The target is a ParE-like toxin domain-containing protein from Acidobacteriota.

Target sequence: MNRLRSFLTPGFRKLYGELPEHVQRQADEKYRLFRENPFHPPLEFQTKGKVWTVAIGRSYRAIARRIDDELHWVWTGSHEAYNSILKRFK

Starting nanobody, numbered sequentially rather than by an antibody scheme: QVQLQESGGGLVQAGGSLRLSCAASAASLTIDLLGWYRQAPGKERAAAAAAWKDGATWAADSVKGRFTISRDNAKNTVYLQMNSLKPEDTAVYYCAAKLKNRSGRVYWGQGTQVTVSS

Folding the sequences together gives this model.
Amino acid sequence: MNRLRSFLTPGFRKLYGELPEHVQRQADEKYRLFRENPFHPPLEFQTKGKVWTVAIGRSYRAIARRIDDELHWVWTGSHEAYNSILKRFK
Amino acid sequence: QVQLQESGGGLVQAGGSLRLSCAASAASLTIDLLGWYRQAPGKERAAAAAAWKDGATWAADSVKGRFTISRDNAKNTVYLQMNSLKPEDTAVYYCAAKLKNRSGRVYWGQGTQVTVSS
Repeated sequence: MNRLRSFLTPGFRKLYGELPEHVQRQADEKYRLFRENPFHPPLEFQTKGKVWTVAIGRSYRAIARRIDDELHWVWTGSHEAYNSILKRFK
Repeated sequence: QVQLQESGGGLVQAGGSLRLSCAASAASLTIDLLGWYRQAPGKERAAAAAAWKDGATWAADSVKGRFTISRDNAKNTVYLQMNSLKPEDTAVYYCAAKLKNRSGRVYWGQGTQVTVSS
């Protein structure tokens, strides 16, 4: 059974805690929507090989690594930081 | 723009099987998520199964273990193998696609009827 599951790494949890409160709420909503139905229109996923990314509002991103049927969320931060950090996870 | 053509629906007895196909075309656009919704009479459309271009899949709890989704990226086609069908699986099955962009828009096929008799 190939059901995609999400896990939040300790590194992700630390970075999430550093986000502005309103961005945290946006991230929480996107996570709930993703678990319910990955087709939800507010979900803006991009996949690049084993790396998955999602927009959080206009100015933030989150990054996951895909391992088999699991998404391990490893990073979140500003869009500006995202462009440089994405290379580390490819 | 995005066009989705479903096939494979029909009438089947409970316990039987069907295989749905959806061929997608999107010109120069990339389809990231391709999959299936279903709409039973009097109900809202509900997502049933989905496949990302990278090979990941998702299935709703109601069909898990009975439906298997697969995707052929070379043909931009997704298949839904439906086994152990139940009368409650009776619905119009819609192919659905999300592009690799920021719009979040879901594109829909015309639907194919699946009817499971008891």

Every structure and outcome here comes from computer prediction, and none has been measured in the lab.

The first round tries K100Y in the binder's CDR3 loop, where the lysine hydrogen bonds to the backbone of target T47. Computed binding stays about level, so the starting sequence remains the working design. The tyrosine rests against target Q46 but gives up the bond to T47, which looks like an even trade.

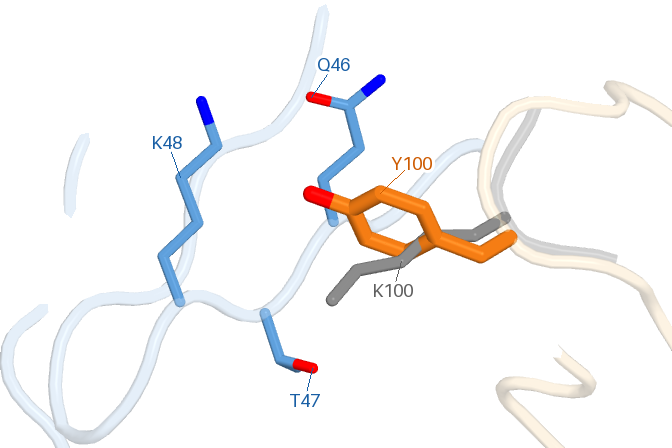
K100Y near target Q46, T47 and K48, with the old side chain in gray, the new one in orange and target residues in blue. Throughout, dashed lines are the polar contacts of just the one model drawn; the text follows the consensus of the predictions, so the two can differ.

Next come W52I and A96M together. The binder's W52, in CDR2, lies against target L4, F34, P38 and the target's own W52, while A96 in CDR3 touches target F39. The modelled interaction gets weaker, and the pair is dropped. The variant has no reliable placement on the target, so its contacts cannot be read. Isoleucine may be too small to stand in for the tryptophan ring, or methionine may crowd F39.

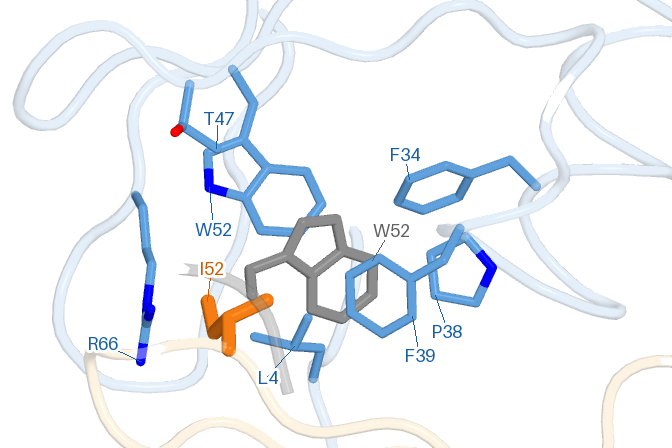
Binder replacement W52I among target L4, F34, P38, F39 and W52.

W52Q is then paired with R102L. This replaces the same tryptophan along with a CDR3 arginine that sits close to another positive charge, target R61. The result is a predicted loss, again without a trustworthy pose. Any relief from charge repulsion is apparently not enough. Both this round and the previous one remove the large aromatic ring from a hydrophobic patch, which suggests that it matters, though neither tests it alone.

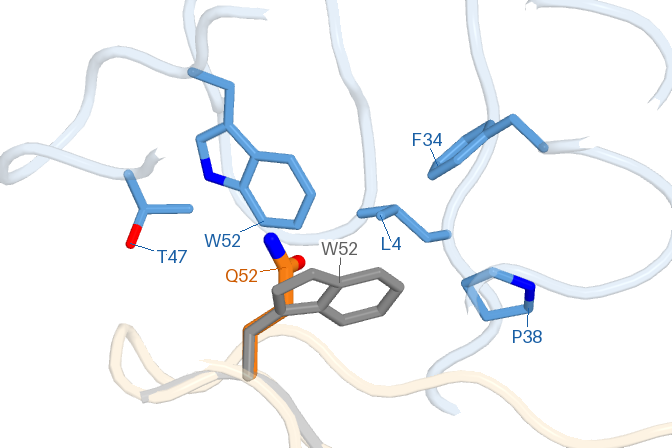
Binder replacement W52Q, laid onto the working design's pose, with target L4, F34, P38 and W52.

The following round tries K100N, replacing the lysine that bonds to the backbone of target T47. Computed binding goes up sharply, and this becomes the working design. N100 keeps the T47 bond and adds a backbone hydrogen bond to target Q46. In CDR1, binder D32 and L33 now reach target F45, and D32 also bonds to the T47 backbone, although binder T57 loses a backbone bond to target L4. The shorter, neutral amide probably lets both loops settle closer to the target's F45 to T47 strand.

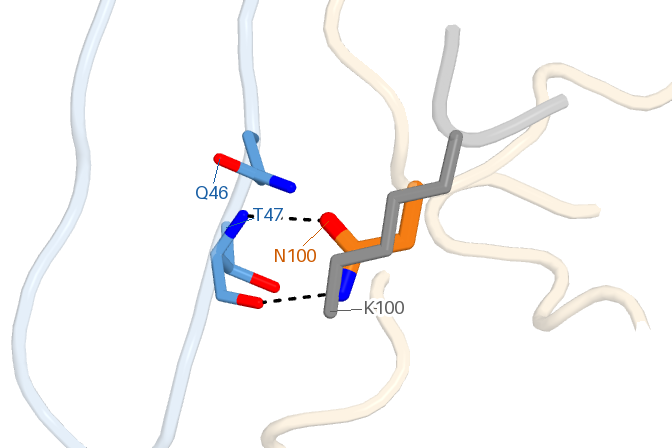
K100N beside target Q46 and T47.

On either side of that asparagine come L99Y and N101T. Binder L99 has no lasting contact with the target, and N101 only brushes target Q46. The predicted effect is negative, so neither is kept. Both new side chains graze target F45, and T101 also grazes Q46. Meanwhile, binder D32 and K98 come away from F45, and N100 loses its backbone bond to Q46. Residues that hardly touch the target may still set the shape of the loop for those that do.

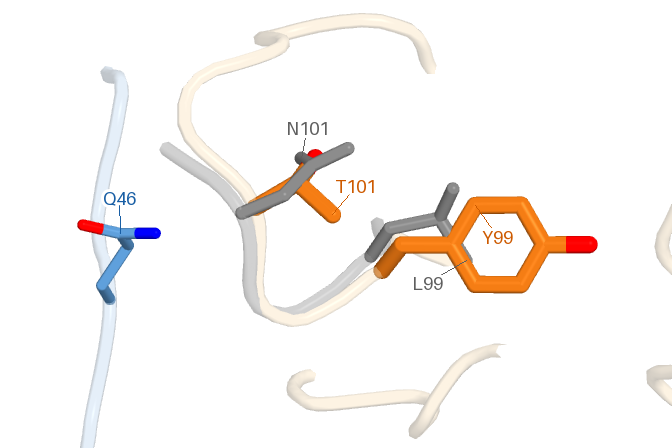
L99Y and N101T with target Q46.

N101V is tried alone, swapping the asparagine that skims target Q46 for a branched, nonpolar side chain. It is predicted to diminish binding greatly, and the working design stays as it is. No dependable pose emerges. A change in the loop's backbone preferences is possible, but the faint original contact does not explain so large an effect.

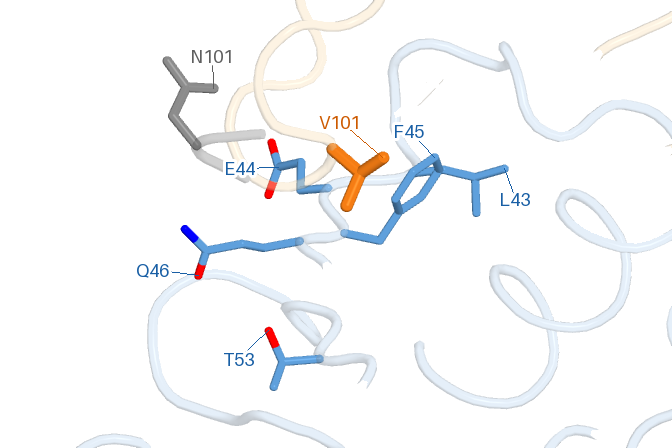
N101V, superimposed on the working design's pose, near target L43, E44, F45 and Q46.

The next round combines S28G and D32N in CDR1 with N101V. Binder S28 makes no steady contact, D32 lies against target F45 and T47 and hydrogen bonds to T47 and its backbone, and N101 skims target Q46. The modelled interaction gets stronger, and all three replacements enter the working design.

N32 retains the F45 contact and a bond to T47, G28 stays off the target, and V101 only grazes F45 and Q46. Binder A56, K98 and R102 lose their packing against target W52, F45 and E44, respectively, so the contacts do not account for the gain. Since valine alone was a large predicted loss, the CDR1 changes seem to accommodate or outweigh it, but their roles cannot be separated.

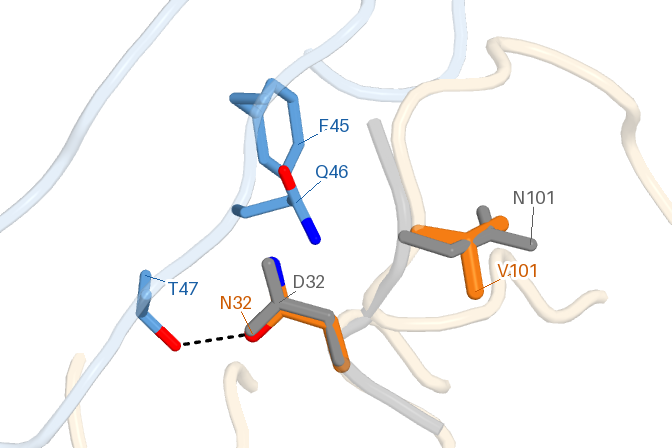
D32N and N101V alongside target F45, Q46 and T47.

W58F arrives with V101N, which restores the earlier asparagine. The binder's W58, in CDR2, covers target N37 and P38, while V101 lightly touches target F45 and Q46. Computed binding goes down steeply, and both are discarded. F58 keeps P38 but meets target E36 in place of N37, and N101 stays as peripheral as the valine. Binder N100 loses its backbone bond to Q46, and R102 now presses against the like-charged target R61. The smaller ring may cover this surface less well, or position 101 may now favor valine.

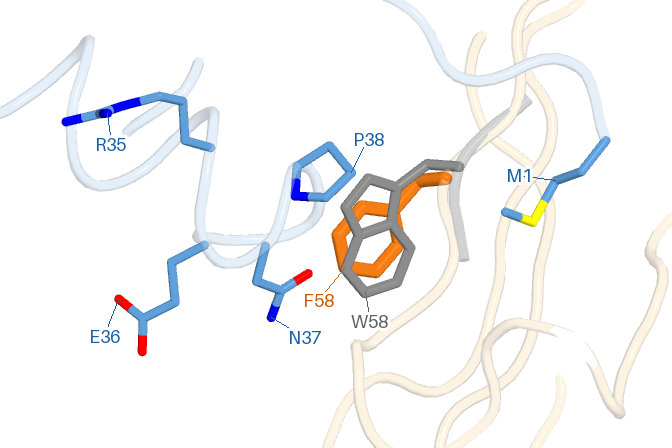
W58F with target R35, E36, N37 and P38.

Then L34W in CDR1 is tested with A56G in CDR2. The leucine only just reaches target F39, and the alanine's methyl group sits on target L4. This is a large predicted loss, leaving the working design unchanged. W34 gains no more contact with F39 despite its size, and G56 merely skims target M1, N2, L4 and R66. Binder D54 loses its hydrogen bond and packing with target W52, and N100 its backbone bond to target Q46. The bulky tryptophan may be displacing the loops from within, though the glycine could contribute.

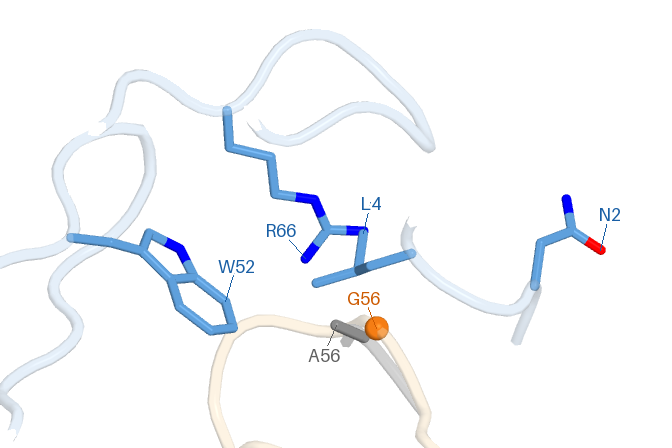
A56G near target N2, L4, W52 and R66.

A56E on its own replaces that methyl group against target L4 with a longer, negatively charged side chain. The modelled interaction gets much weaker, and alanine stays. With no credible pose, the reason is a guess, but glutamate probably fits poorly beside the hydrophobic L4, even with the positive target R66 in the neighborhood.

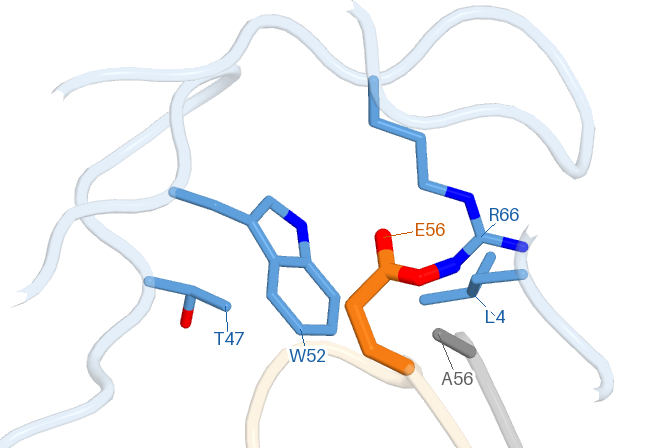
A56E with target L4, T47, W52 and R66.

Back in CDR3, N100S shortens the residue that leans on target Q46 and hydrogen bonds with both Q46 and the T47 backbone. The predicted effect is strongly negative, so asparagine is retained. Serine makes neither bond and scarcely reaches Q46, and the binder's W52 loses contact with target F45. It seems too short for this site, where lysine, tyrosine and asparagine each manage a real contact with the strand.

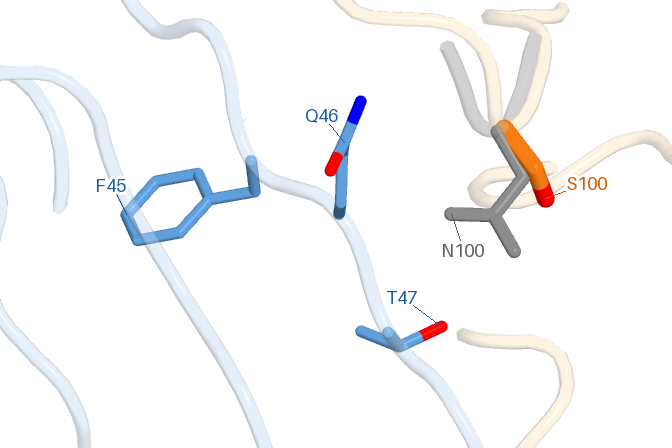
N100S beside target F45, Q46 and T47.

W52K, G104K and V106F make up the next round. Binder W52 nestles against target F34, P38, F45 and W52. In CDR3, G104 skims target F39, P41, L43 and E44, and V106 rests on F39. Together they are predicted to diminish binding severely, and none is kept. The complex cannot be modelled with confidence. Lysine at 52 would put a charge in a hydrophobic patch, and the larger side chains at 104 and 106 could crowd F39.

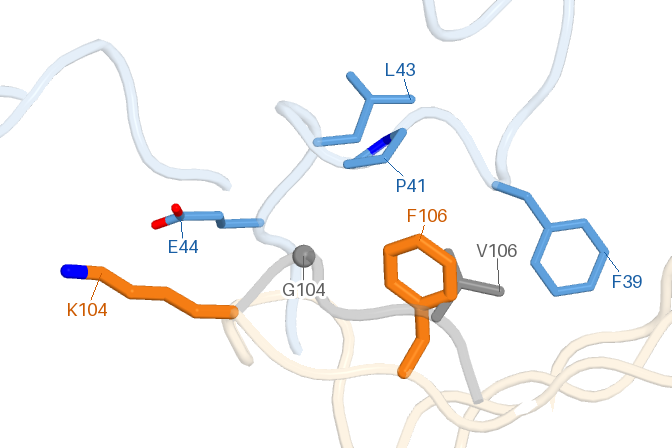
G104K and V106F, laid onto the working design's pose, with target F39, P41, L43 and E44.

Another set brings N32I and G35I in CDR1 together with G55D in CDR2. Binder N32 touches target F45 and bonds to T47, while G35 and G55 just reach target F39 and R66, respectively. Computed binding falls a long way, and the set is rejected. There is no reliable pose to inspect. Isoleucine cannot make asparagine's side-chain hydrogen bonds, and either glycine may occupy a spot with little room for anything larger.

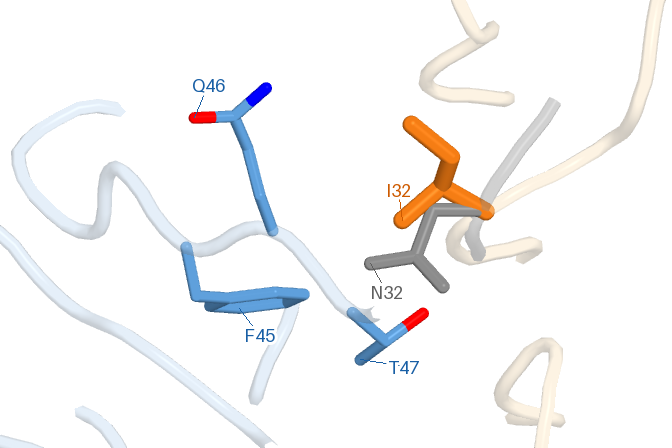
N32I, superimposed on the working design's pose, next to target F45, Q46 and T47.

Within CDR2, K53I is combined with A56G. The lysine has no steady target contact, and the alanine sits on target L4. This pair is predicted to boost binding and joins the working design.

I53 only brushes target T47, and G56 skims target M1, N2, L4 and R66, but their neighbors gain contacts. Binder A51 meets M1, G55 makes a backbone hydrogen bond to R66, and T57 pairs backbone to backbone with N2. In exchange, binder N32 loses its bond to T47, and N100 its hold on target Q46. CDR2 appears to settle closer to the target's N-terminus. A56G was also part of a large predicted loss, which points suspicion at its partner there, L34W, without showing that glycine helps by itself.

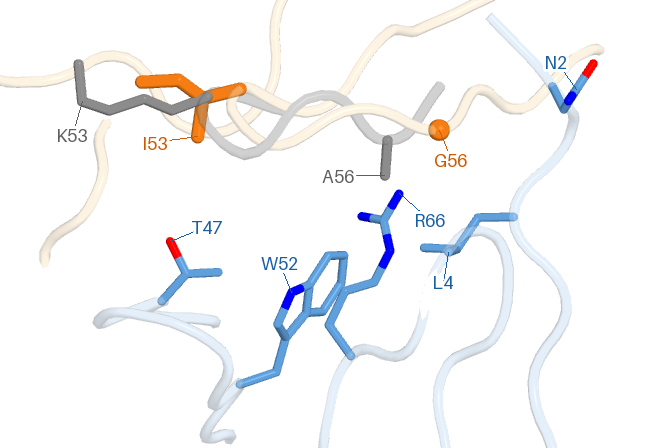
K53I and A56G with target N2, L4, T47, W52 and R66.

L34V trims the CDR1 leucine that lies at the edge of target F39. The modelled interaction gets weaker, so leucine stays. Valine touches F39 just as faintly, and the contacts offer no explanation. Given the earlier round with tryptophan, leucine may simply be the size and shape that best supports the binder's own fold.

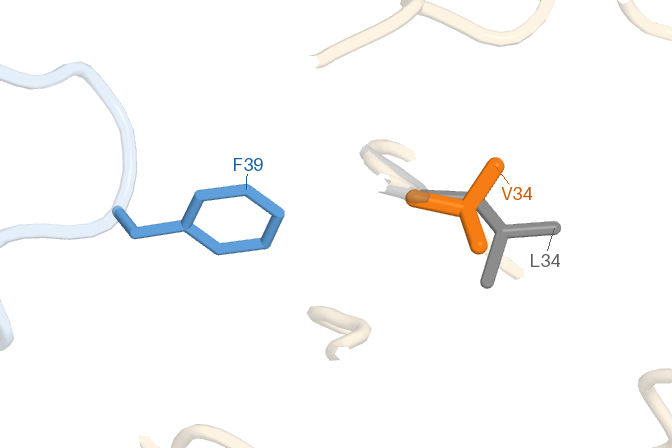
L34V near target F39.

L34M is then tried with A96I and K98L in CDR3. Binder L34 grazes target F39, A96 and K98 lie against it, and K98 also hydrogen bonds to the backbone of target P38, F39, H40 and L43. The outcome is a large predicted loss, and the replacements are set aside. No convincing pose is found. Leucine cannot donate lysine's hydrogen bonds to backbone carbonyls, making K98L a likely cause, though crowding at 96 or the change at 34 could share the blame.

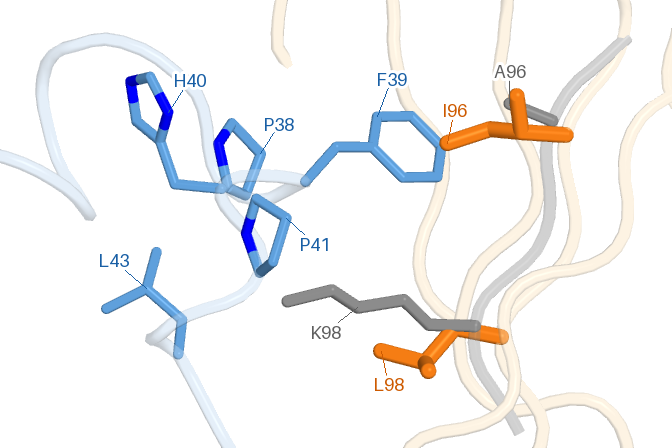
K98L and A96I, laid onto the working design's pose, with target P38, F39, H40, P41 and L43.

L33M, I53F and S103T change a residue in each CDR. Binder L33 rests on target P38 and F39, I53 brushes target T47, and S103 skims target L43 and E44. Computed binding drops sharply, and the working design stands. M33 keeps the leucine's contacts and adds target F45, while F53 and T103 make no steady contact. Binder D54 gains a backbone bond to target R66, and N100 leans on target Q46 again. However, binder A51 and R71 leave target M1, and T57 loses its backbone pairing with target N2. The looser hold on the N-terminus may outweigh the additions.

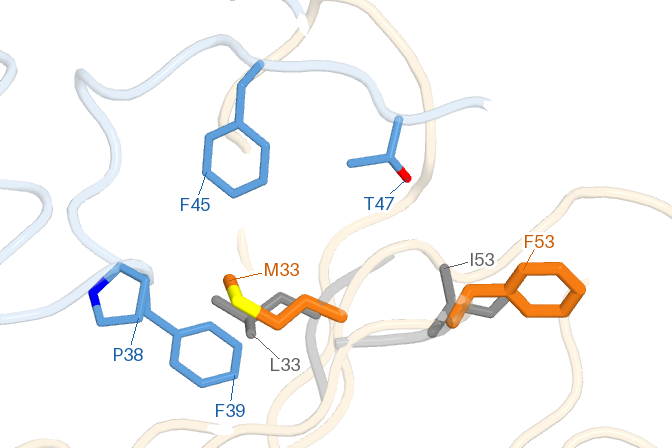
L33M and I53F with target P38, F39, F45 and T47.

The best design overall carries S28G, D32N, K53I, A56G, K100N and N101V. Its interface is confidently modelled, and it represents a large predicted gain over the start.

Final sequence: QVQLQESGGGLVQAGGSLRLSCAASAAGLTINLLGWYRQAPGKERAAAAAAWIDGGTWAADSVKGRFTISRDNAKNTVYLQMNSLKPEDTAVYYCAAKLNVRSGRVYWGQGTQVTVSS

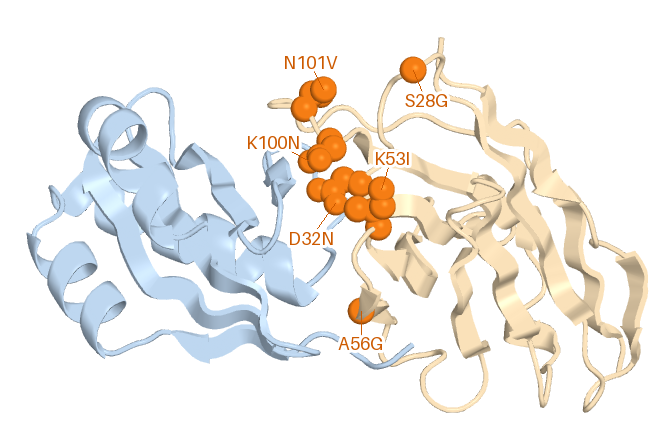
The final complex, with the target in pale blue, the binder in pale orange and side chains that differ from the start as orange spheres.

The predictions favor a binder that surrounds target P38 and F39 with closely fitting, mostly nonpolar side chains: L33, Y37, V106 and the small A50 and A96. Binder K98 adds hydrogen bonds to that loop's backbone. Large aromatics appear to suit the flanks, with binder W52 on the patch formed by target L4, F34, P38, F45 and W52, and binder W58 along target R35 to P38. Support for these choices comes from modelled contacts and combined replacements, so their individual weights are uncertain.

At the edges, the predictions favor polar groups and close backbone contact. The clearest single preference is asparagine at binder position 100, hydrogen bonding to target T47. In CDR2, D54 forms a salt bridge with target R66, T57 pairs with the target's N-terminal backbone, and position 56 appears best kept small. G28, N32 and V101 are favored as a group, as are I53 and G56.

The predictions argue against glutamate at 56, serine at 100, valine at 34, and valine at 101 without its CDR1 partners. They also disfavor every tested combination that removes the binder's W52, W58 or K98, or puts larger side chains at positions 34, 35, 96, 104 or 106 around target F39.